Q: The target is a DUF2797 domain-containing protein from Ammoniphilus: MGALSQEQLMERCVAGERIVRCPNCQRVNVGQVAPKYFYCSDCFIEMKLGKTIEFFELDENGELACLNDIFYS

The starting antibody Fv, numbered sequentially along each chain, is: VH: EVQLLESGGGLVQPGGSLRLSCAASGFTFSKYAMSWVRQAPGKGLELVSDIRIKAFNYATYYSDSVKDRFTISRDDSKNTLYLQMNSLRAEDTAVYYCTVRRNSRLDYWGQGTLVTVSS VL: DIQLTQSPSSLSASVGDRVTITCRASQSISYLPSYNFHWYQQKPGKAPKLLIYRVSRLQSGVPSRFSGSGSGTDFTLTISSLQPEDFATYYCQHYQGNLWTFGGGTKVEIK

Backbone model:
């Protein structure tokens, strides 16, 4: 229910070019898994850092499915 | 079609050991985390161990009830999940299910293999 | 740690009835947009199967008579018109912080 603006997410969760806090659980158990790609180990959510944060989970075929509609309503 | 076939269950004395195997087919095994879930007779469900994929260095999780006694492992070249169970106790008696974990949910389950720990 | 309490522990109902099963979390989980909260069905003598994920989304192949809802601490699974094949035990499950938590189960019996 508490959808945050993209600016609020960037302010809370990003330092420089790194995601340092999970936008979902607010914890810092976030690792970098590829350039611009981060992963919350507590939530099983992959995140791509650009001008905003895009969110993904693994679909039935092992591919990434976008979850932006849950986070940015 | 996803298939998961557990084996290696049986009767064992307290303090003994068993090794469970789970043969997987019908999906790309190496793309999915895998878990073991157990169910004691007439009781509910407990996730006892989980193993991630190669991209996450095969990181493992164990519930407190089995930590330091059980070891989860996987062989992606053989599409097989394992659970080495040591120092078995009566409370480990359960049906053990192999599961495919997608994100935080358990999409597919095998038929289970019964482990009975009894004197 | 979050505990899940299901109610009722068992129920009997007739074919065609609307059945509602509840699962209460010991702490609110509505702050977590992903809602790592799921429902499983286990028929007698069989393995569980995933029924509903992320509170309200039906797994592929699950009949539309099943639905889920909830937020905060209170979550429900509803069967809009109970069928004979729905005789089973239903489990809720939550995940947070490397902790997988299952409810104690609700057994549904057909009268």
């Amino acid at each position: 229910m508490g959808a945050l603006s993209q600016e609020q997410l960037m302010e809370r969760c990003v330092a420089g070019e790194r995601i340092v806090r999970c936008p979902n659980c607010q914890r810092v158990n976030v690792g970098q898994v590829a350039p611009k790609y981060f992963y919350c180990s507590d939530c099983f959510i992959e995140m791509k850092l650009g001008k905003t944060i895009e969110f993904f989970e693994l679909d039935e075929n092992g591919e990434l499915a976008c979850l932006n509609d849950i986070f940015y309503s | 079609e996803v298939q998961l076939l557990e084996s290696g269950g049986g009767l064992v004395q307290p303090g003994g050991s068993l090794r469970l195997s789970c043969a997987a087919s019908g999906f790309t095994f190496s793309k999915y985390a895998m878990s073991w879930v157990r169910q004691a007779p007439g009781k509910g469900l407990e996730l006892v161990s989980d193993i991630r994929i190669k991209a996450f260095n095969y990181a493992t999780y164990y519930s407190d009830s089995v930590k330091d006694r059980f070891t989860i492992s996987r062989d992606d070249s053989k599409n097989t999940l394992y659970l080495q169970m040591n120092s078995l106790r009566a409370e480990d008696t359960a049906v053990y299910y192999c599961t495919v974990r997608r994100n935080s949910r358990l999409d597919y389950w095998g038929q289970g293999t019964l482990v009975t720990v009894s004197s | 740690d979050i505990q899940l309490t299901q109610s009722p522990s068992s129920l009997s109902a007739s074919v065609g009835d609307r059945v509602t099963i509840t699962c209460r979390a010991s702490q609110s989980i509505s702050y977590l947009p992903s809602y790592n909260f799921h429902w499983y069905q286990q028929k007698p003598g069989k393995a569980p199967k995933l029924l509903i994920y992320r509170v309200s989304r039906l797994q592929s192949g699950v009949p539309s008579r099943f639905s889920g809802s909830g937020s905060g601490t209170d979550f429900t699974l509803t069967i809009s018109s109970l069928q004979p094949e729905d005789f089973a035990t239903y489990y809720c499950q939550h995940y947070q912080g490397n902790l997988w938590t299952f409810g104690g189960g609700t057994k549904v019996e057909i009268k």

A: All structures and changes in binding here are computed, not measured.

Q: What do L:Tyr31→Asn, L:Pro33→Ala and L:Ser34→Tyr do in the light chain's CDR-L1?

A: The result is expected to be a much stronger binder and becomes the baseline. L:Tyr34 keeps serine's backbone hydrogen bond to the target's Asn24 (target residues carry no prefix), reaches Ile45, Leu67 and Phe71, and hydrogen-bonds to Glu57. L:Ala33 adds a backbone bond to Asn24, while L:Asn31 trades Gln26 for Asn24. Better hydrophobic coverage may contribute, but the mutations share the credit.

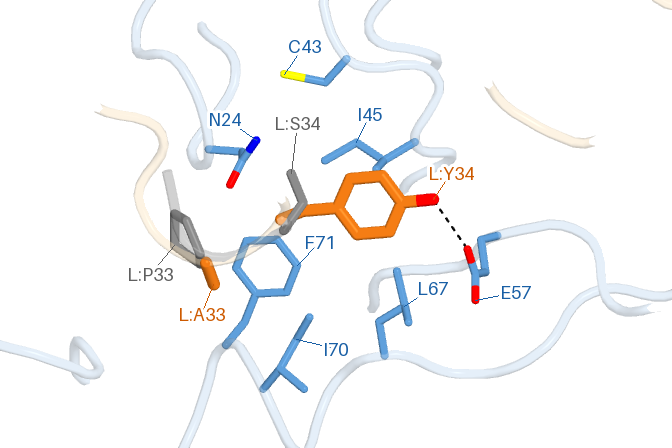
L:Ser34→Tyr and L:Pro33→Ala near Asn24, Glu57 and Phe71, with old side chains gray, new ones orange and target residues blue. Throughout, dashed lines are the polar contacts of just the one model drawn; only those that persist from model to model count as bonds in the text.

Q: What about H:Arg52→Lys in the heavy chain's CDR-H2, with L:Tyr34→Phe?

A: This is predicted to be very damaging. H:Arg52 lies against Phe44 in the baseline, and phenylalanine lacks the hydroxyl that bonds to Glu57. No reliable pose emerges, so the cause is unclear.

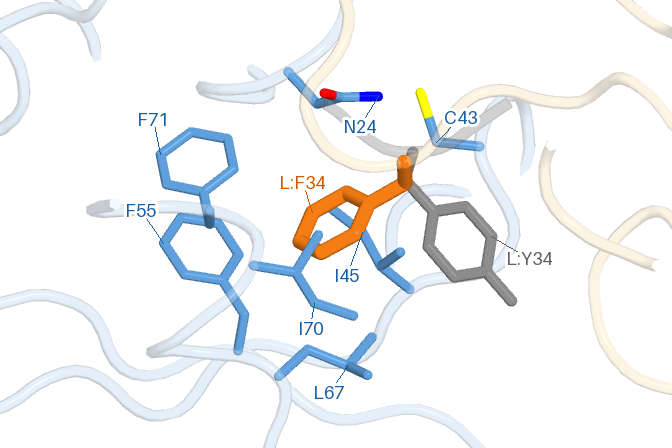
L:Tyr34→Phe near Ile45, Leu67 and Phe71.

Q: And L:Ile29→Asn with L:Tyr35→Leu, both in CDR-L1?

A: They give a better predicted binder and the new baseline. The pose shifts: L:Leu35 meets Ile70 and Phe71 on a target helix and bonds through its backbone to Asn24, whereas tyrosine had no stable contact. Leucine plausibly suits this greasy patch. Neither residue at L:29 settles against the target.

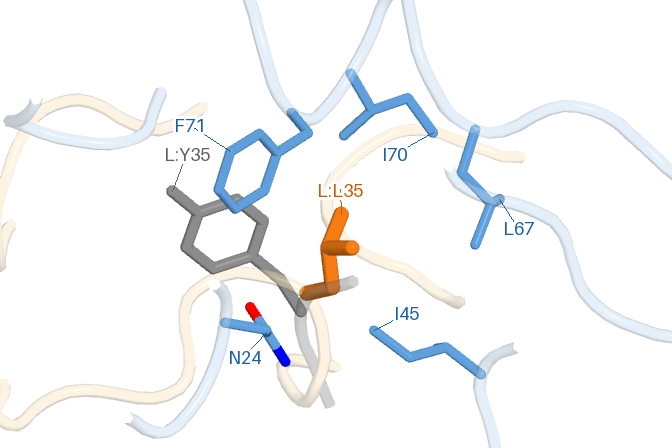
L:Tyr35→Leu near Asn24, Ile70 and Phe71, with the old binder overlaid on the new pose.

Q: Suppose L:Leu35→Tyr is paired with L:Arg54→Trp in CDR-L2?

A: Expect a far weaker binder. Tyrosine retains leucine's contacts, but tryptophan gives up arginine's salt bridge to Glu57 and its hydrogen bonds to the Cys43 and Phe44 backbone. New hydrophobic contacts and a neutral bond to Glu57 apparently cannot compensate.

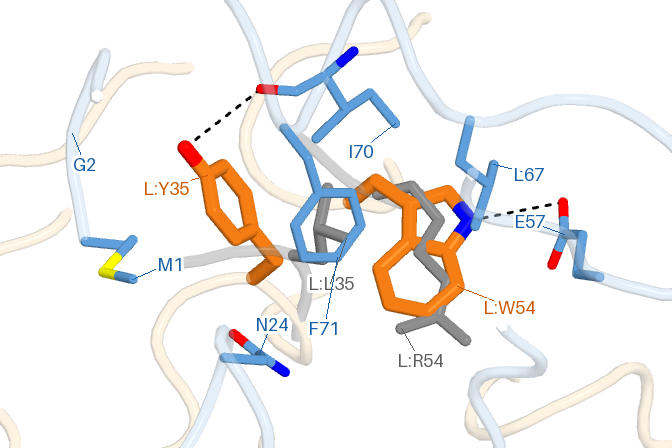
L:Arg54→Trp and L:Leu35→Tyr near Glu57, Leu67 and Ile70.

Q: How do L:Asn29→Asp and L:Tyr34→Phe fare?

A: They are predicted to be tolerated, with little change, so the baseline stays. L:Asp29 touches Ala3. In this pose L:Tyr34 rests on Met1 and Ile70, and phenylalanine does too, losing only a hydrogen bond to Met1's backbone. The hydroxyl looks dispensable here.

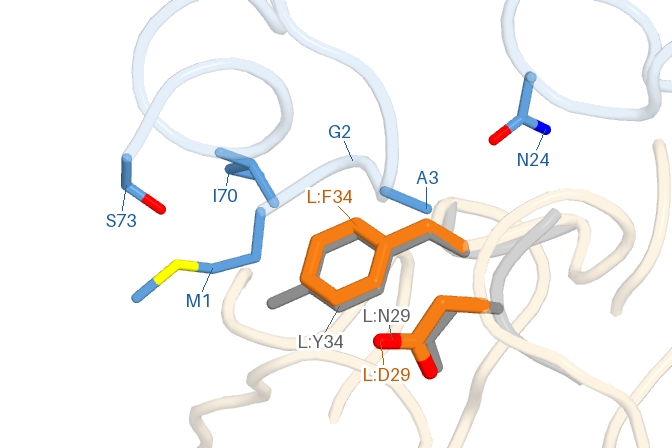
L:Tyr34→Phe and L:Asn29→Asp near Met1, Ala3 and Ile70.

Q: What of L:Ala33→Tyr, L:Tyr34→Ile and L:Arg54→Lys?

A: Together they are expected to hurt badly. No trustworthy pose remains to explain it, though tyrosine could crowd alanine's spot beside Asn24 and Cys25, and lysine offers fewer hydrogen bonds than arginine.

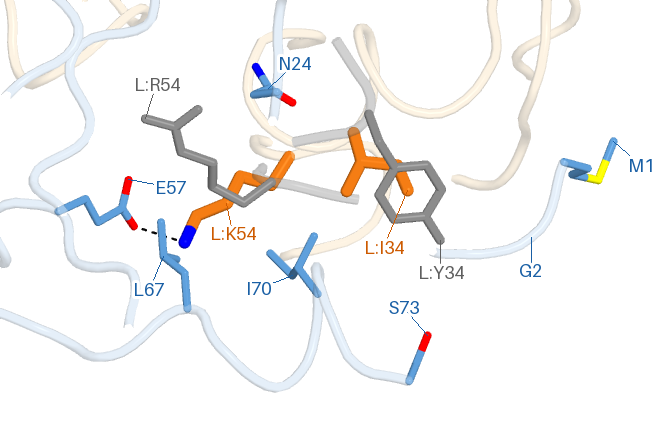
L:Arg54→Lys and L:Tyr34→Ile near Met1, Glu57 and Leu67.

Q: What happens with H:Arg101→Glu in CDR-H3 and L:Gly97→Asp in CDR-L3?

A: This step is predicted to be advantageous and becomes the baseline. Glycine only grazes Arg27, while aspartate forms a salt bridge with it, a likely contributor. H:Glu101 drops arginine's faint contact with Phe44, and nearby H:Asn103 gains contacts with Glu57 and Leu58's backbone.

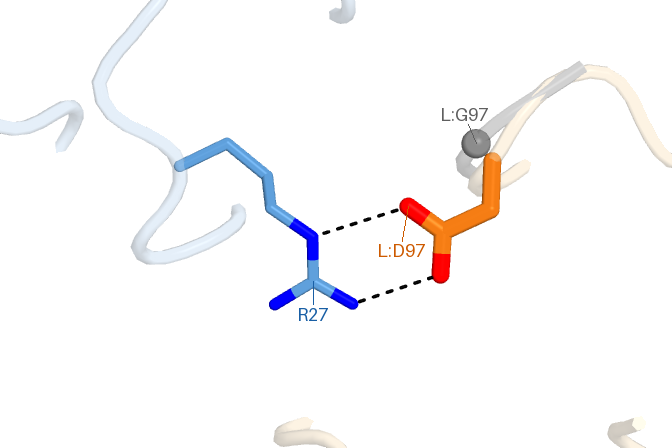
L:Gly97→Asp beside Arg27.

Q: And H:Ser104→Pro in CDR-H3, with L:Ser30→His and L:Ala33→Asp?

A: That is a far poorer predicted binder. Proline still touches Phe44, but H:Arg102 loses its bond to Leu58's backbone, perhaps because the loop is constrained. L:Asp33 keeps Cys25 but loses Asn24, and L:His30 lacks serine's faint contact with Arg27.

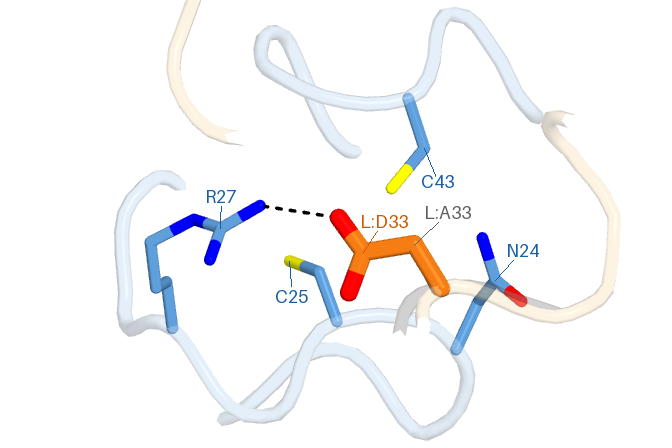
L:Ala33→Asp near Asn24 and Cys25.

Q: What do L:Tyr34→Ala and L:Leu35→Gly do?

A: The pair is expected to hurt, as both side chains are trimmed. The backbone bonds to Asn24 survive, but these positions no longer cover Met1, Ile70 or Phe71, suggesting that side-chain packing matters too.

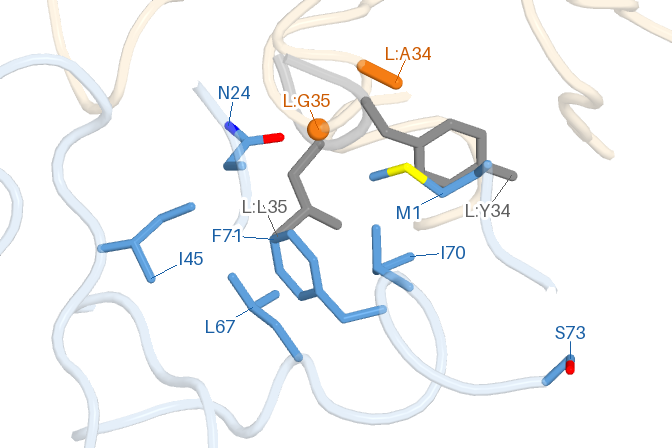
L:Leu35→Gly and L:Tyr34→Ala near Met1, Ile70 and Phe71.

Q: How about H:Ser104→Glu with L:Tyr95→His in CDR-L3?

A: A weaker binder is expected. Both original residues lean on Phe44, in a target strand. Histidine loses that contact and merely brushes Asp42. Glutamate keeps it, but puts a charge against a nonpolar ring, probably a poor match.

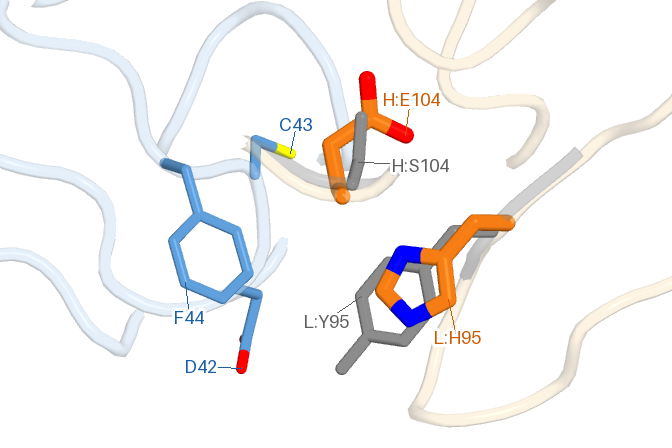
H:Ser104→Glu and L:Tyr95→His near Asp42 and Phe44.

Q: What follows from H:Arg102→Thr and L:Arg54→Gly?

A: The step is predicted to be severely damaging. H:Arg102 bridges to Glu60 and bonds to Leu58's backbone, and threonine does neither. Glycine forfeits L:Arg54's polar network, including Glu57. Removing both positive charges from this acidic surface is the probable cause.

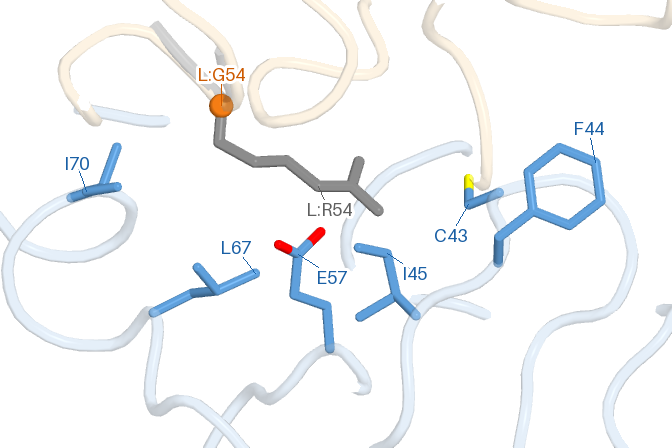
L:Arg54→Gly near Cys43, Phe44 and Glu57.

Q: And L:Arg54→Lys with L:Ser56→Tyr, both in CDR-L2?

A: They make a much poorer predicted binder. Lysine preserves the Glu57 salt bridge but not the bonds to the Cys43 and Phe44 backbone, hinting that charge alone is insufficient. L:Tyr56 contacts Ile70 more fully than serine, but L:Val55 loses it, so tyrosine may share the blame.

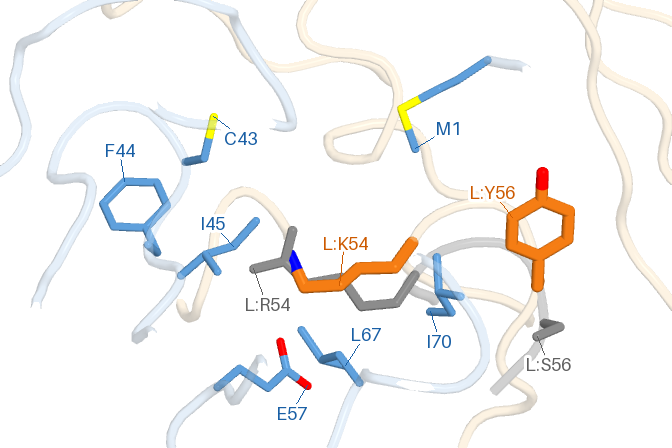
L:Arg54→Lys and L:Ser56→Tyr near Phe44, Glu57 and Ile70.

Q: What about H:Asn103→Arg, L:Leu32→Val and L:Asp97→Thr?

A: These are expected to hurt. H:Arg103 turns a hydrogen bond with Glu57 into a salt bridge, but H:Arg102 loses its bond to Leu58. L:Thr97 reduces the Arg27 salt bridge to a hydrogen bond, and L:Val32, like leucine, just skims Asn24. The losses seem to outweigh the gain.

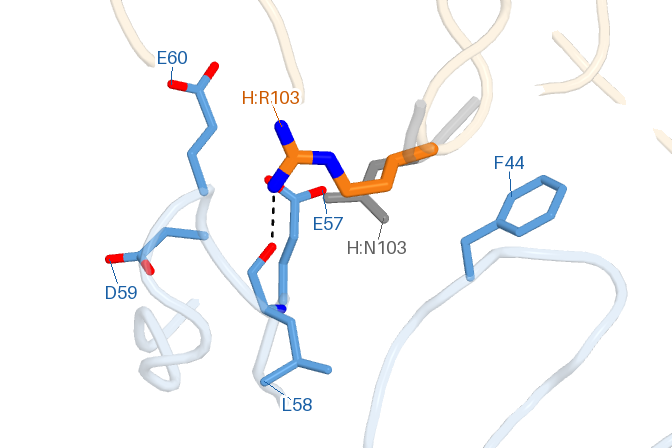
H:Asn103→Arg near Phe44, Glu57 and Leu58.

Q: How do H:Ser104→Leu, H:Arg105→Lys and L:Tyr95→Leu turn out?

A: The design is expected to be a much weaker binder. H:Leu104 adds Cys43 to its Phe44 contact, but the shorter lysine misses H:Arg105's salt bridge to Glu57, and L:Leu95 loses Phe44. H:Arg102 and H:Asn103 also shed contacts, suggesting a wider disturbance of CDR-H3.

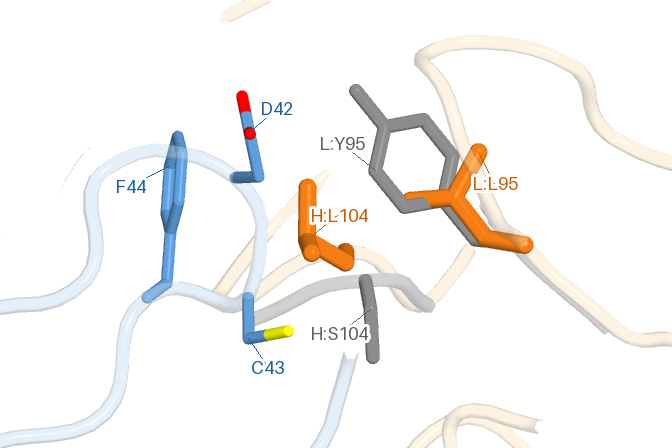
H:Ser104→Leu and L:Tyr95→Leu near Cys43 and Phe44.

Q: And H:Arg102→Asn with L:Arg54→Thr?

A: This pair is predicted to be damaging. Asparagine loses Glu60 and Leu58. Threonine still touches Leu67 and hydrogen-bonds to Glu57, but lacks the salt bridge and backbone bonds. Short neutral residues seem to be incomplete substitutes for these arginines.

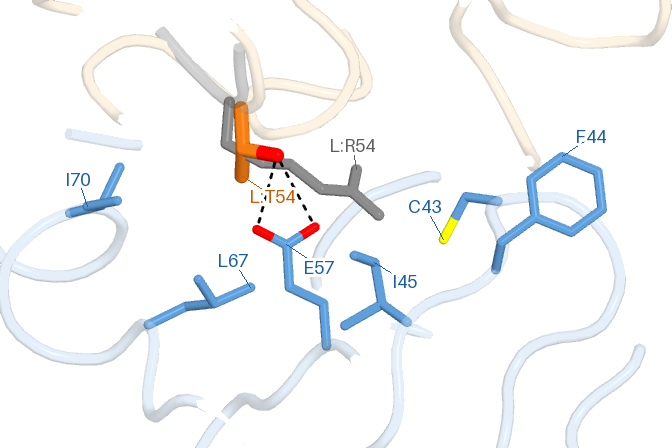
L:Arg54→Thr near Glu57 and Leu67.

Q: What comes of L:Leu35→Gln and L:Asp97→Thr?

A: A far poorer predicted binder results. Glutamine keeps leucine's contacts and adds a bond to Ile70's backbone, but places a polar amide on a hydrophobic patch. Threonine now hardly reaches Arg27. Either could be costly.

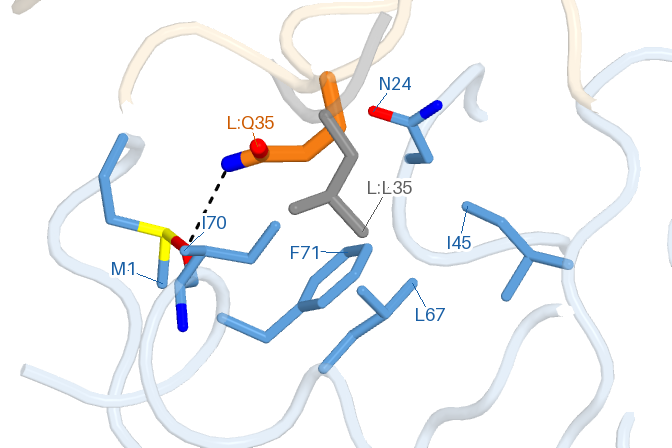
L:Leu35→Gln near Asn24, Ile70 and Phe71.

Q: What about L:Leu35→Val with L:Tyr95→Leu?

A: They are expected to hurt greatly. The shorter valine keeps Ile70, Phe71 and the backbone bond, but no longer nestles against Asn24. L:Leu95 only brushes Phe44, which H:Asn103 also loses, so poorer coverage of that ring may matter.

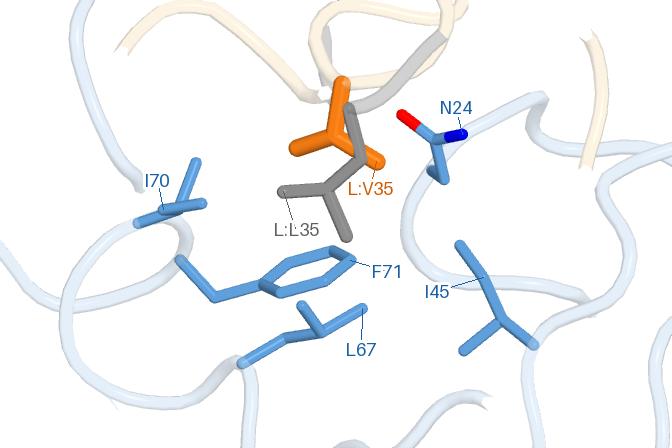
L:Leu35→Val near Asn24, Ile70 and Phe71.

Q: And L:Asn29→Ile with L:Asp97→Gly?

A: Restoring these starting residues is predicted to be damaging. L:29 makes no lasting contact either way, while glycine loses the Arg27 salt bridge, the likelier explanation. L:Tyr34 also slips off Met1.

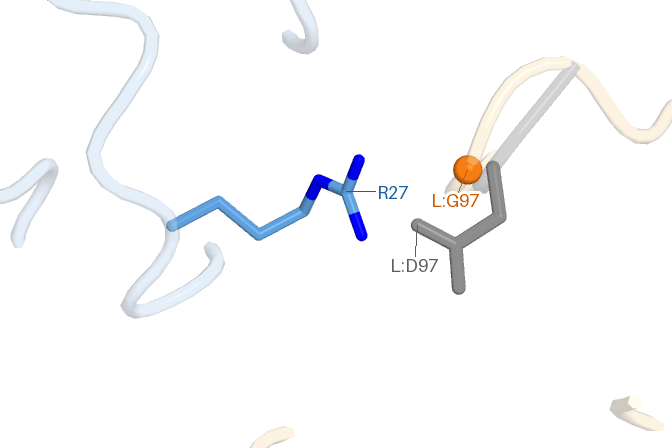
L:Asp97→Gly beside Arg27.

Q: Which design is best overall?

A: It is the baseline carrying H:Arg101→Glu, L:Ile29→Asn, L:Tyr31→Asn, L:Pro33→Ala, L:Ser34→Tyr, L:Tyr35→Leu and L:Gly97→Asp, expected to be a far stronger binder than the start, with a confidently modelled interface.

Its sequence is: VH: EVQLLESGGGLVQPGGSLRLSCAASGFTFSKYAMSWVRQAPGKGLELVSDIRIKAFNYATYYSDSVKDRFTISRDDSKNTLYLQMNSLRAEDTAVYYCTVERNSRLDYWGQGTLVTVSS VL: DIQLTQSPSSLSASVGDRVTITCRASQSNSNLAYLNFHWYQQKPGKAPKLLIYRVSRLQSGVPSRFSGSGSGTDFTLTISSLQPEDFATYYCQHYQDNLWTFGGGTKVEIK

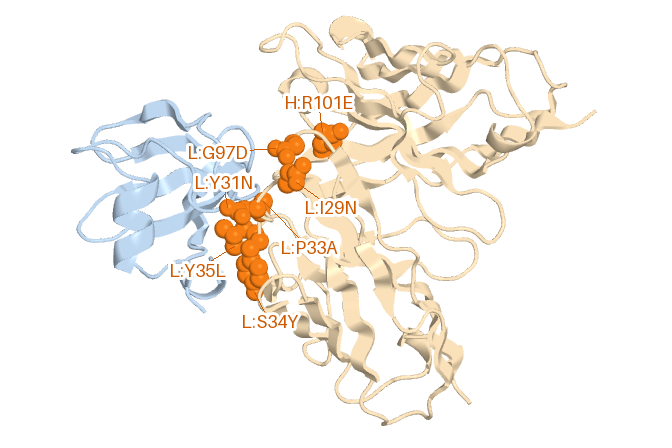
The whole final complex, with the target pale blue, the binder pale orange and side chains that differ from the start as orange spheres.

Q: What does this target want from a binder?

A: The predictions favor complementary charge: arginines at L:54 and H:105 for Glu57, arginine at H:102 for Glu60, and aspartate at L:97 for Arg27. L:Arg54 also bonds to the target's backbone, and every step replacing it fares worse.

They also favor covering the hydrophobic patches, with leucine at L:35 on Ile70 and Phe71, an aromatic ring at L:34 by Met1, and L:Tyr95, H:Asn103 and H:Ser104 around Phe44. A small L:33 suits the Asn24 loop, which CDR-L1 holds through backbone hydrogen bonds.

They argue against swapping those arginines even for lysine, neutralizing L:97, shrinking L:35 or making it polar, and putting bulk or charge at L:33 or H:104. Because the mutations come in groups, each single-position preference remains an inference.